Nanobody variants against a molybdopterin synthase sulfur carrier subunit

The nanobody covers a surface made of an exposed strand, the loop leading into it and the side of a neighbouring helix, where hydrophobic side chains lie among charged ones. This surface belongs to the target, the molybdopterin synthase sulfur carrier subunit from Reichenbachiella.

Target sequence: MSDFQIKVVAFGIARDIMGGKQLELVVQEGATVSIAMSLLKEKFPAFEQLTSLNLAINEEYVNGDYQIKSGDELVLIPPVSGG

Starting nanobody: QVQLQESGGGLVQAGGSLRLSCAASGRPISNKAMGWYRQAPGKEREFVATIFQEGATNYADSVKGRFTISRDNAKNTVYLQMNSLKPEDTAVYYCAAITLVRILDTGANLNGPDYWGQGTQVTVSS

Predicted starting complex, target first:
Amino acid sequence: MSDFQIKVVAFGIARDIMGGKQLELVVQEGATVSIAMSLLKEKFPAFEQLTSLNLAINEEYVNGDYQIKSGDELVLIPPVSGG
Amino acid sequence: QVQLQESGGGLVQAGGSLRLSCAASGRPISNKAMGWYRQAPGKEREFVATIFQEGATNYADSVKGRFTISRDNAKNTVYLQMNSLKPEDTAVYYCAAITLVRILDTGANLNGPDYWGQGTQVTVSS
């Protein structure tokens, strides 16, 4: 089995949760966006508190079924807060 | 959510061998590094071994050459083969699941365990 690293880029509250703007996450070949989010929630449990989080790969919005490829960047875009 | 259950602990004489198993449920472990840690009474939990998703391994100096970690992703199980056991190996052994993350802003690795098993006692008599 092979794995690879993906870059995860965060905005807004997601940066606070991650403790940074960007991270590398190791995933196994065949991983979907849903799997990547599950791994992030395990490392950073505070993501479980977000009820709405938009996800993008390479500037295109994606859903959990998207199969991640080597070189992809997963972008976490939380809802805008007025407050 | 991953649940980890260790088994295979027990009492063994010095020089003997024991094989620990860690059965995972809830989610596949194929996307995780897996590890074994141990804690002797009155001591902090210490690293024993890690096996990465691709199969590479890392061991604490105190067990290198005597212990072997392995994984069977199809059975969602991790093993620790312990040979040439010594009384100082006496501890509760914990299985751990680890999501490997590196924060690029700082270069920090957040490779500490995210889930722990309940532990299995290993006692090595002299």

All structures here are computer models, and their effects on binding are predicted, not measured. Each variant is made from the best design so far, called the reference, and compared with it. Target residues are marked as such, and all others are the binder's. Numbering runs sequentially along each chain and follows no antibody scheme.

1. R102 in CDR3 pairs its backbone with that of target E24 and forms a salt bridge with the same residue. What does R102G do? Prediction: The variant ranks far lower than the start and has no reliable pose. Glycine removes the charge and loosens the backbone, either of which could upset pairing with the target strand.

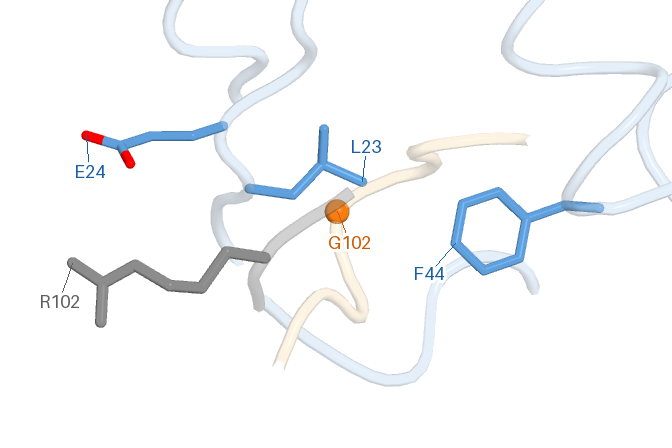
R102G is laid onto the reference pose near target L23, E24 and F44, with the old side chain gray, the new residue orange and the target blue. These views use one predicted model apiece and draw its polar contacts as dashes; the text goes by what most predictions agree on, which may be fewer bonds.

2. E54 in CDR2 rests against target D3, another acidic residue. How does E54G fare? Prediction: It ranks higher and becomes the reference. The G54 backbone hydrogen-bonds to target D3, and Q53 gains contact with target V26. Relief of repulsion between the two negative charges is the likely benefit.

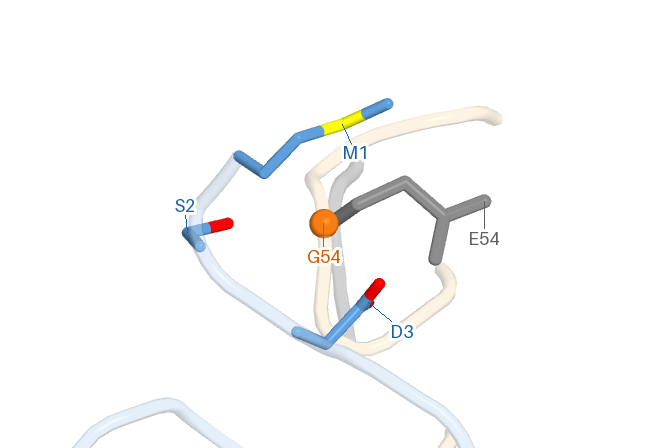
E54G is shown beside target M1, S2 and D3.

3. T99 in CDR3 lies against target L39 and K43 on the helix, and its backbone hydrogen-bonds to that lysine. What follows from T99D? Prediction: This is a far poorer predicted binder, with no dependable placement on the target. Despite the nearby lysine, partly burying a carboxylate beside a leucine is probably costly.

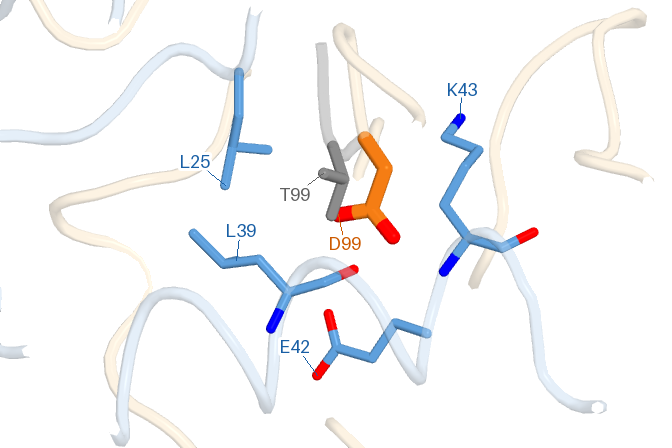
T99D is overlaid on the reference pose among target L25, L39, E42 and K43.

4. L104 in CDR3 touches target K7, Q22, L23 and E24, and pairs backbone to backbone with target Q22. Where does L104Y rank? Prediction: It ranks far worse, and the modelled pose is uncertain. A long, rigid ring may not fit the space that leucine occupies.

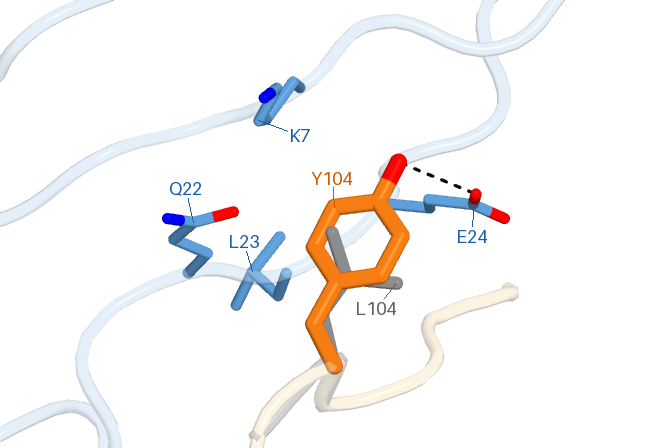
L104Y appears with target K7, Q22, L23 and E24.

5. N111 in CDR3 only grazes target K43. What is the effect of N111A? Prediction: The variant ranks lower. A111 makes no consistent target contact, although L110 gains one with target K43. The contacts do not explain the drop; asparagine may help shape the loop.

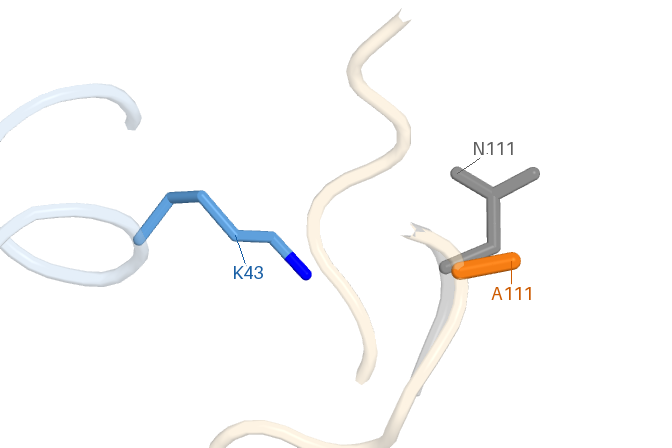
N111A is shown near target K43.

6. L100 in CDR3 lies against target V26, and their backbones are hydrogen-bonded. How does L100W compare? Prediction: It is a better predicted binder, and the edit is carried forward. W100 keeps both interactions and Q53 reaches target Q28, while S30 and N31 lose their hydrogen bonds to that residue. N31 also leaves target L39, and D114 nears the like charge of target E42. These mixed shifts offer no clear explanation, and any advantage of the ring may depend on its surroundings.

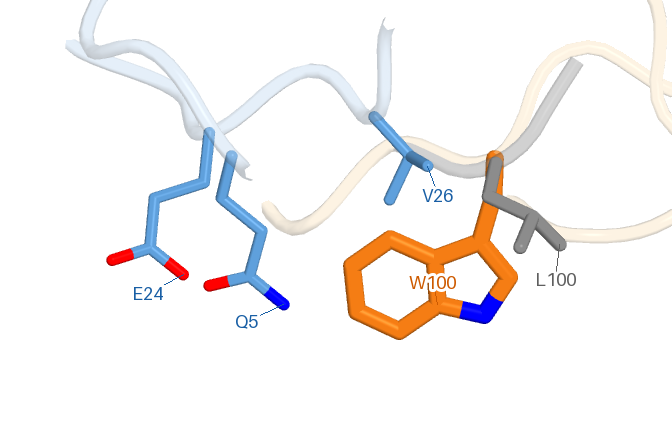
L100W is seen with target Q5, E24 and V26.

7. Q53 in CDR2 hydrogen-bonds to the backbone of target V26 and touches target Q28, while R102 has its backbone pairing and salt bridge with target E24. What happens with Q53N and R102N together? Prediction: The pair ranks far lower, without a trustworthy pose. Both side chains lose reach and one loses its charge, but their effects cannot be separated.

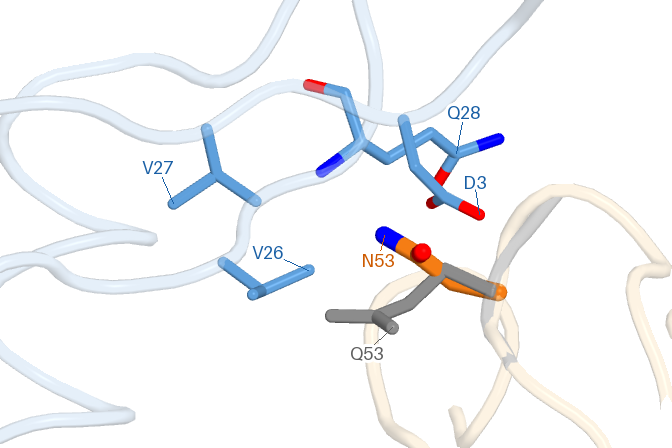
Q53N is laid onto the reference pose beside target D3, V26, V27 and Q28.

8. Q53 contacts target V26 and Q28. D114 in CDR3 forms a salt bridge with target K43 while lying against the acidic target E42. What do Q53S and D114T do together? Prediction: They give a much poorer predicted binder whose placement is unresolved. Losing the salt bridge or the reach of glutamine may outweigh any relief of repulsion, though neither edit is isolated.

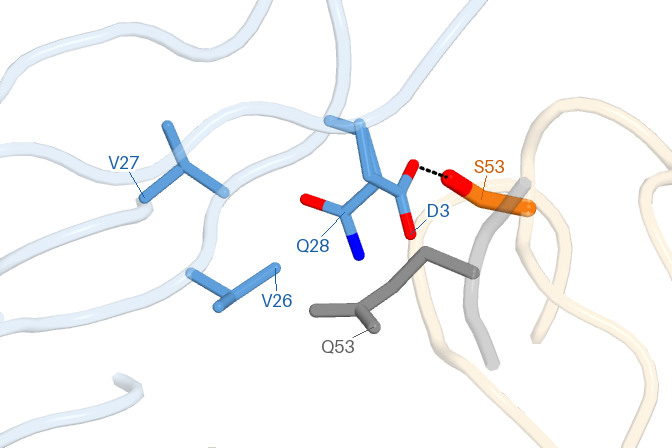
Q53S appears with target D3, V26, V27 and Q28.

9. In CDR1, S30 brushes target Q28, and K32 touches target L39 and forms a salt bridge with target E42. How does S30R with K32I fare? Prediction: This variant ranks far worse, and no convincing complex emerges. Isoleucine offers the glutamate no polar partner, and arginine may crowd the rim of the interface. Either could be responsible.

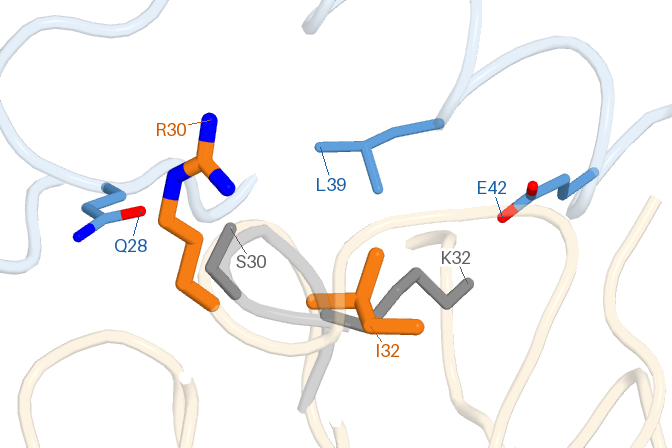
S30R and K32I are overlaid on the reference pose near target Q28, L39 and E42.

10. In the current reference, T99 nestles against target L39 and K43 and hydrogen-bonds to both. What does T99Y do? Prediction: It ranks far lower and cannot be placed reliably. Together with T99D, this suggests a snug site that suits a small, neutral side chain able to bond to the backbone of target L39.

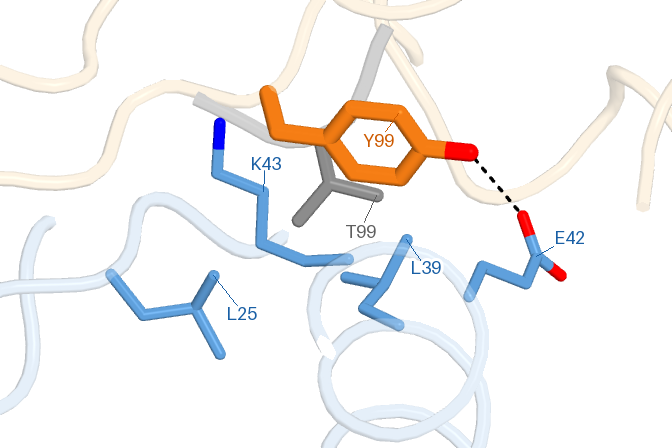
T99Y is shown among target L25, L39, E42 and K43.

11. N31 in CDR1 now rests on target I35. Where does N31R rank? Prediction: The variant ranks far worse. R31 still touches target I35, but Q53 loses its hydrogen bond to the backbone of target V26. Arginine may disturb the neighbouring loop, although the contacts hardly account for so large a drop.

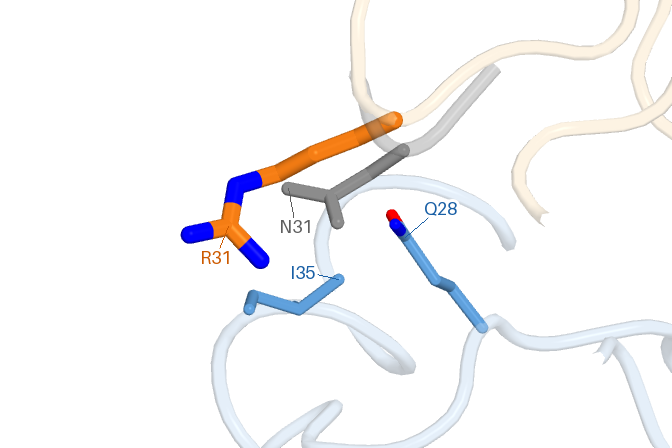
N31R is seen beside target Q28 and I35.

12. L104 sits among target K7, Q22, L23 and E24, with its backbone bonded to the strand. What follows from L104Q? Prediction: The result is a far poorer predicted binder with no settled pose. Glutamine is close to leucine in size but polar, so this result and L104Y suggest that both hydrophobicity and shape matter here.

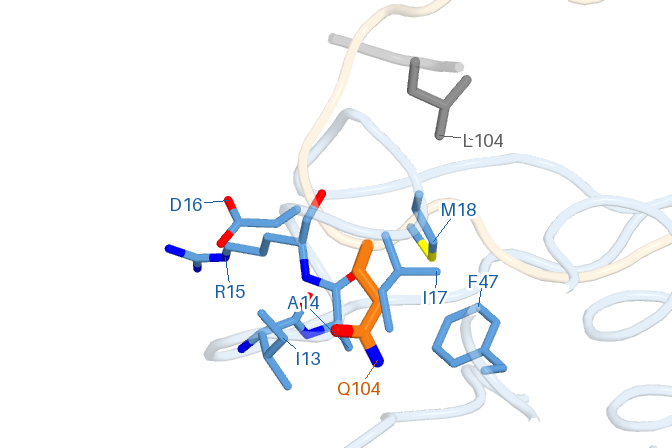
L104Q is laid onto the reference pose, with target I13 through M18 and F47 drawn.

13. T99 contacts target L39 and K43, while W100 lies on target V26 and pairs with its backbone. How do T99R and W100Y fare together? Prediction: They rank much lower, leaving the pose in doubt. A bulky, charged residue at 99 would fit the pattern of the earlier losses there, but a contribution from W100Y cannot be excluded.

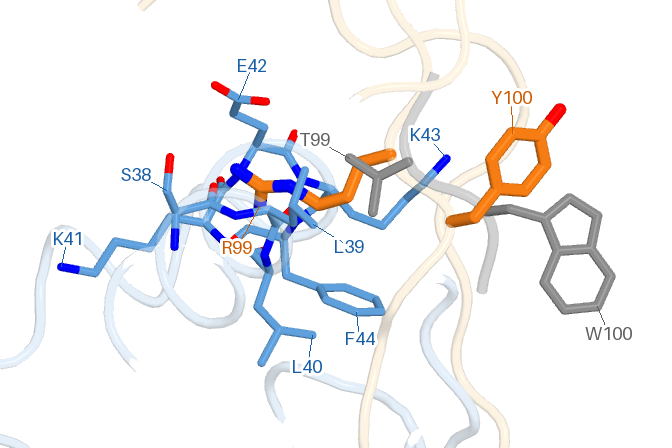
T99R and W100Y are overlaid on the reference pose with target S38 through F44.

14. F52 in CDR2 makes only glancing contact with target D3 and V26. What is the effect of F52R? Prediction: The variant ranks better and takes over as the reference. R52 lies against both residues and forms a salt bridge with target D3. As with E54G, making CDR2 more positive appears to suit this acidic spot.

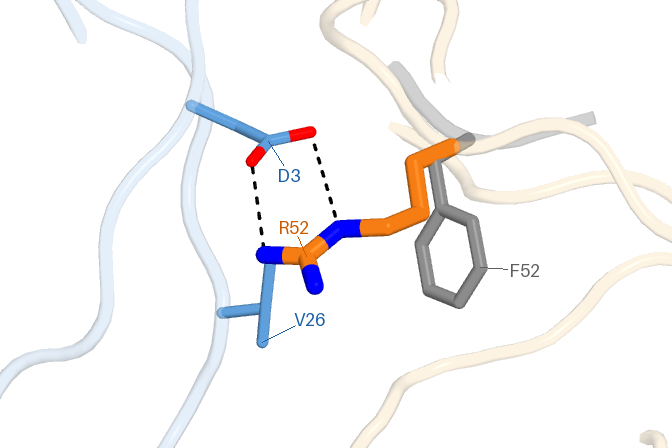
F52R is shown with target D3 and V26.

15. Q53 hydrogen-bonds to target D3 and V26 and touches target Q28, while W100 pairs with and covers target V26. What happens with Q53L and W100L? Prediction: The variant ranks about the same, so the reference stays. L53 loses the hydrogen bonds but contacts target D3, V26, V27 and Q28, and L100 keeps both interactions with target V26. Added packing may offset lost bonds, or the two edits may offset each other.

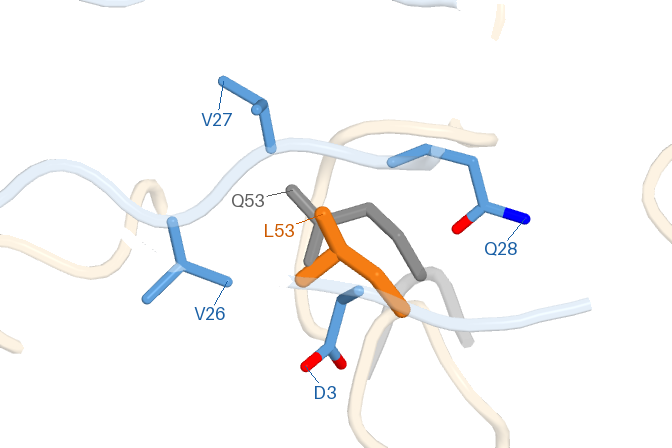
Q53L appears beside target D3, V26, V27 and Q28.

16. K32 forms a salt bridge with target E42. How does K32Y compare? Prediction: It ranks roughly level with the reference, which is unchanged. Y32 lies against target L39 and E42 and hydrogen-bonds to the glutamate, as Y115 now does too, while N31 loses contact with target I35. The ring and its hydroxyl seem to be an even trade for the charge pair.

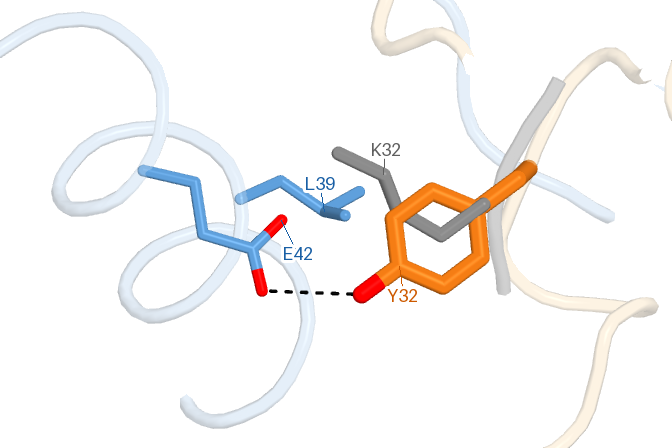
K32Y is seen with target L39 and E42.

17. V101 in CDR3 touches the hydrophobic target residues L23 and F44. What does V101L do? Prediction: This variant is a poorer predicted binder. L101 keeps those contacts and adds target L25 and K43, so lost contact is not the explanation. Valine's compact, beta-branched shape may better suit the extended backbone and the space between strand and helix.

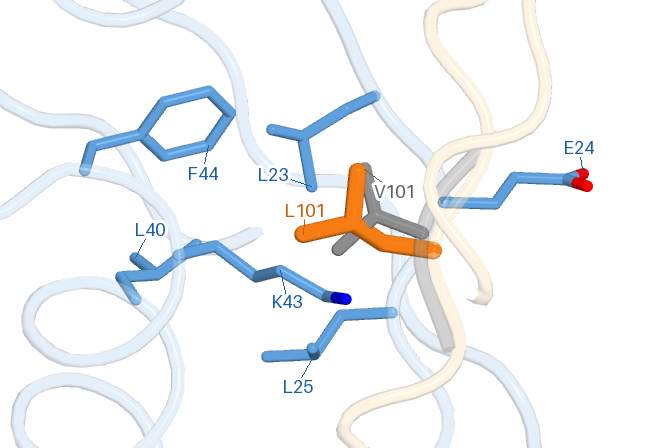
V101L is shown among target L23, L25, K43 and F44.

18. K32 has its salt bridge to target E42, and W100 has side-chain and backbone contact with target V26. Where does K32Y with W100L rank? Prediction: The pair ranks higher and becomes the reference. Y32 touches target L39 and joins Y115 in hydrogen-bonding to target E42, while L100 retains the interactions with target V26. Since K32Y alone makes little difference, leucine appears to help in this setting, although tryptophan is preferred in variant 6. The contacts do not reveal why the preference reverses.

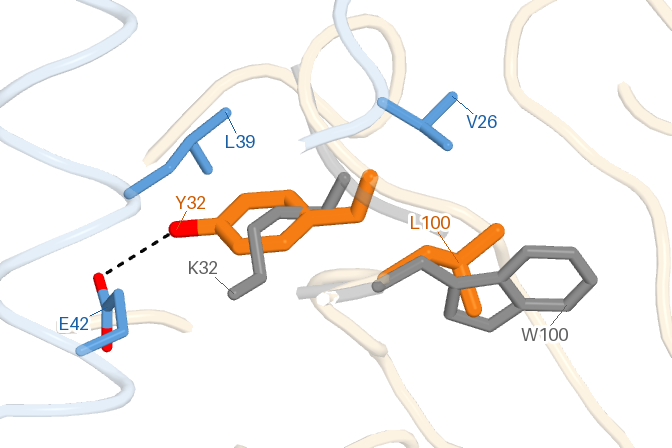
K32Y and W100L appear with target V26, L39 and E42.

19. I103 in CDR3 rests against target L23. What follows from I103L? Prediction: The variant ranks about equally, and the reference keeps isoleucine. L103 touches the same target residue, suggesting that either branched hydrophobic shape serves here.

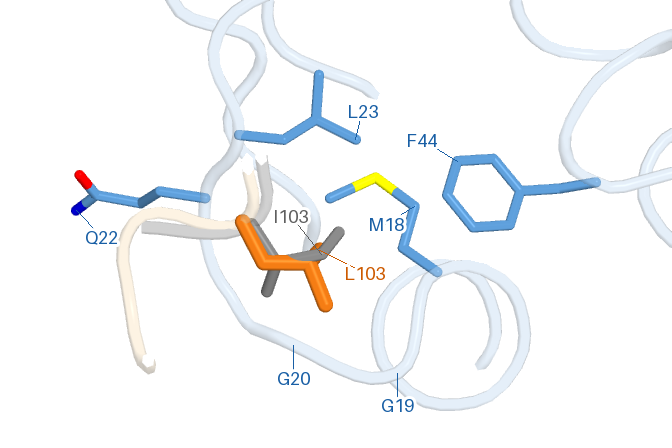
I103L is shown near target M18, Q22, L23 and F44.

The best design overall is variant 18, a far better predicted binder than the start, with a confidently modelled interface. It carries K32Y, F52R and E54G, and position 100 is back to its starting leucine.

Final nanobody: QVQLQESGGGLVQAGGSLRLSCAASGRPISNYAMGWYRQAPGKEREFVATIRQGGATNYADSVKGRFTISRDNAKNTVYLQMNSLKPEDTAVYYCAAITLVRILDTGANLNGPDYWGQGTQVTVSS

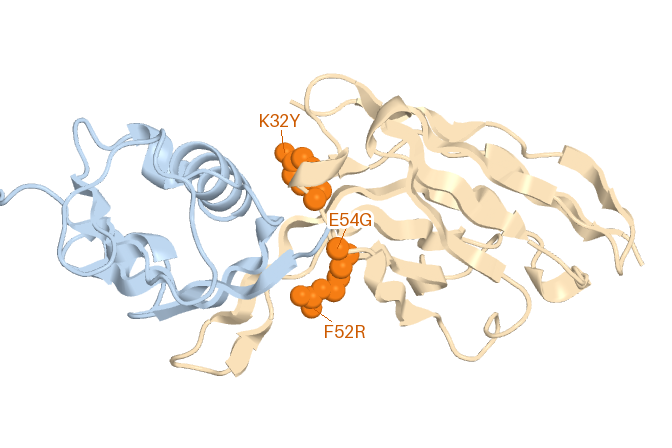
The whole final complex is shown with the target pale blue, the binder pale orange and the changes K32Y, F52R and E54G as orange spheres.

Against this target, the predictions favor a CDR3 that runs alongside the exposed strand, with the backbones of binder positions 100, 102 and 104 bonded to target V26, E24 and Q22. Position 100 takes leucine or tryptophan, depending on the rest of the design. Valine is preferred at 101, isoleucine or leucine serves at 103, and leucine is preferred at 104. Arginine is favored at 102, although its salt bridge is absent from the final model, so charge may not be its whole contribution.

At the helix, the predictions favor small, neutral threonine at 99 and a polar partner for target E42 at 32, either lysine or tyrosine, with tyrosine alongside L100 in the best design. Target K43 is held by D114 and by backbone groups of CDR3. Near target D3, they favor positive arginine at 52 and glycine in place of an acid at 54, while Q53 links CDR2 to the strand.

The edits to avoid, according to the predictions, are negative charge beside target D3, charge or bulk at 99, a larger side chain at 101, glycine at 102, and a polar or aromatic replacement at 104. Lightly engaged positions also call for care, since N31R and N111A both rank lower, and a side chain that touches more of the target does not always make a better predicted binder.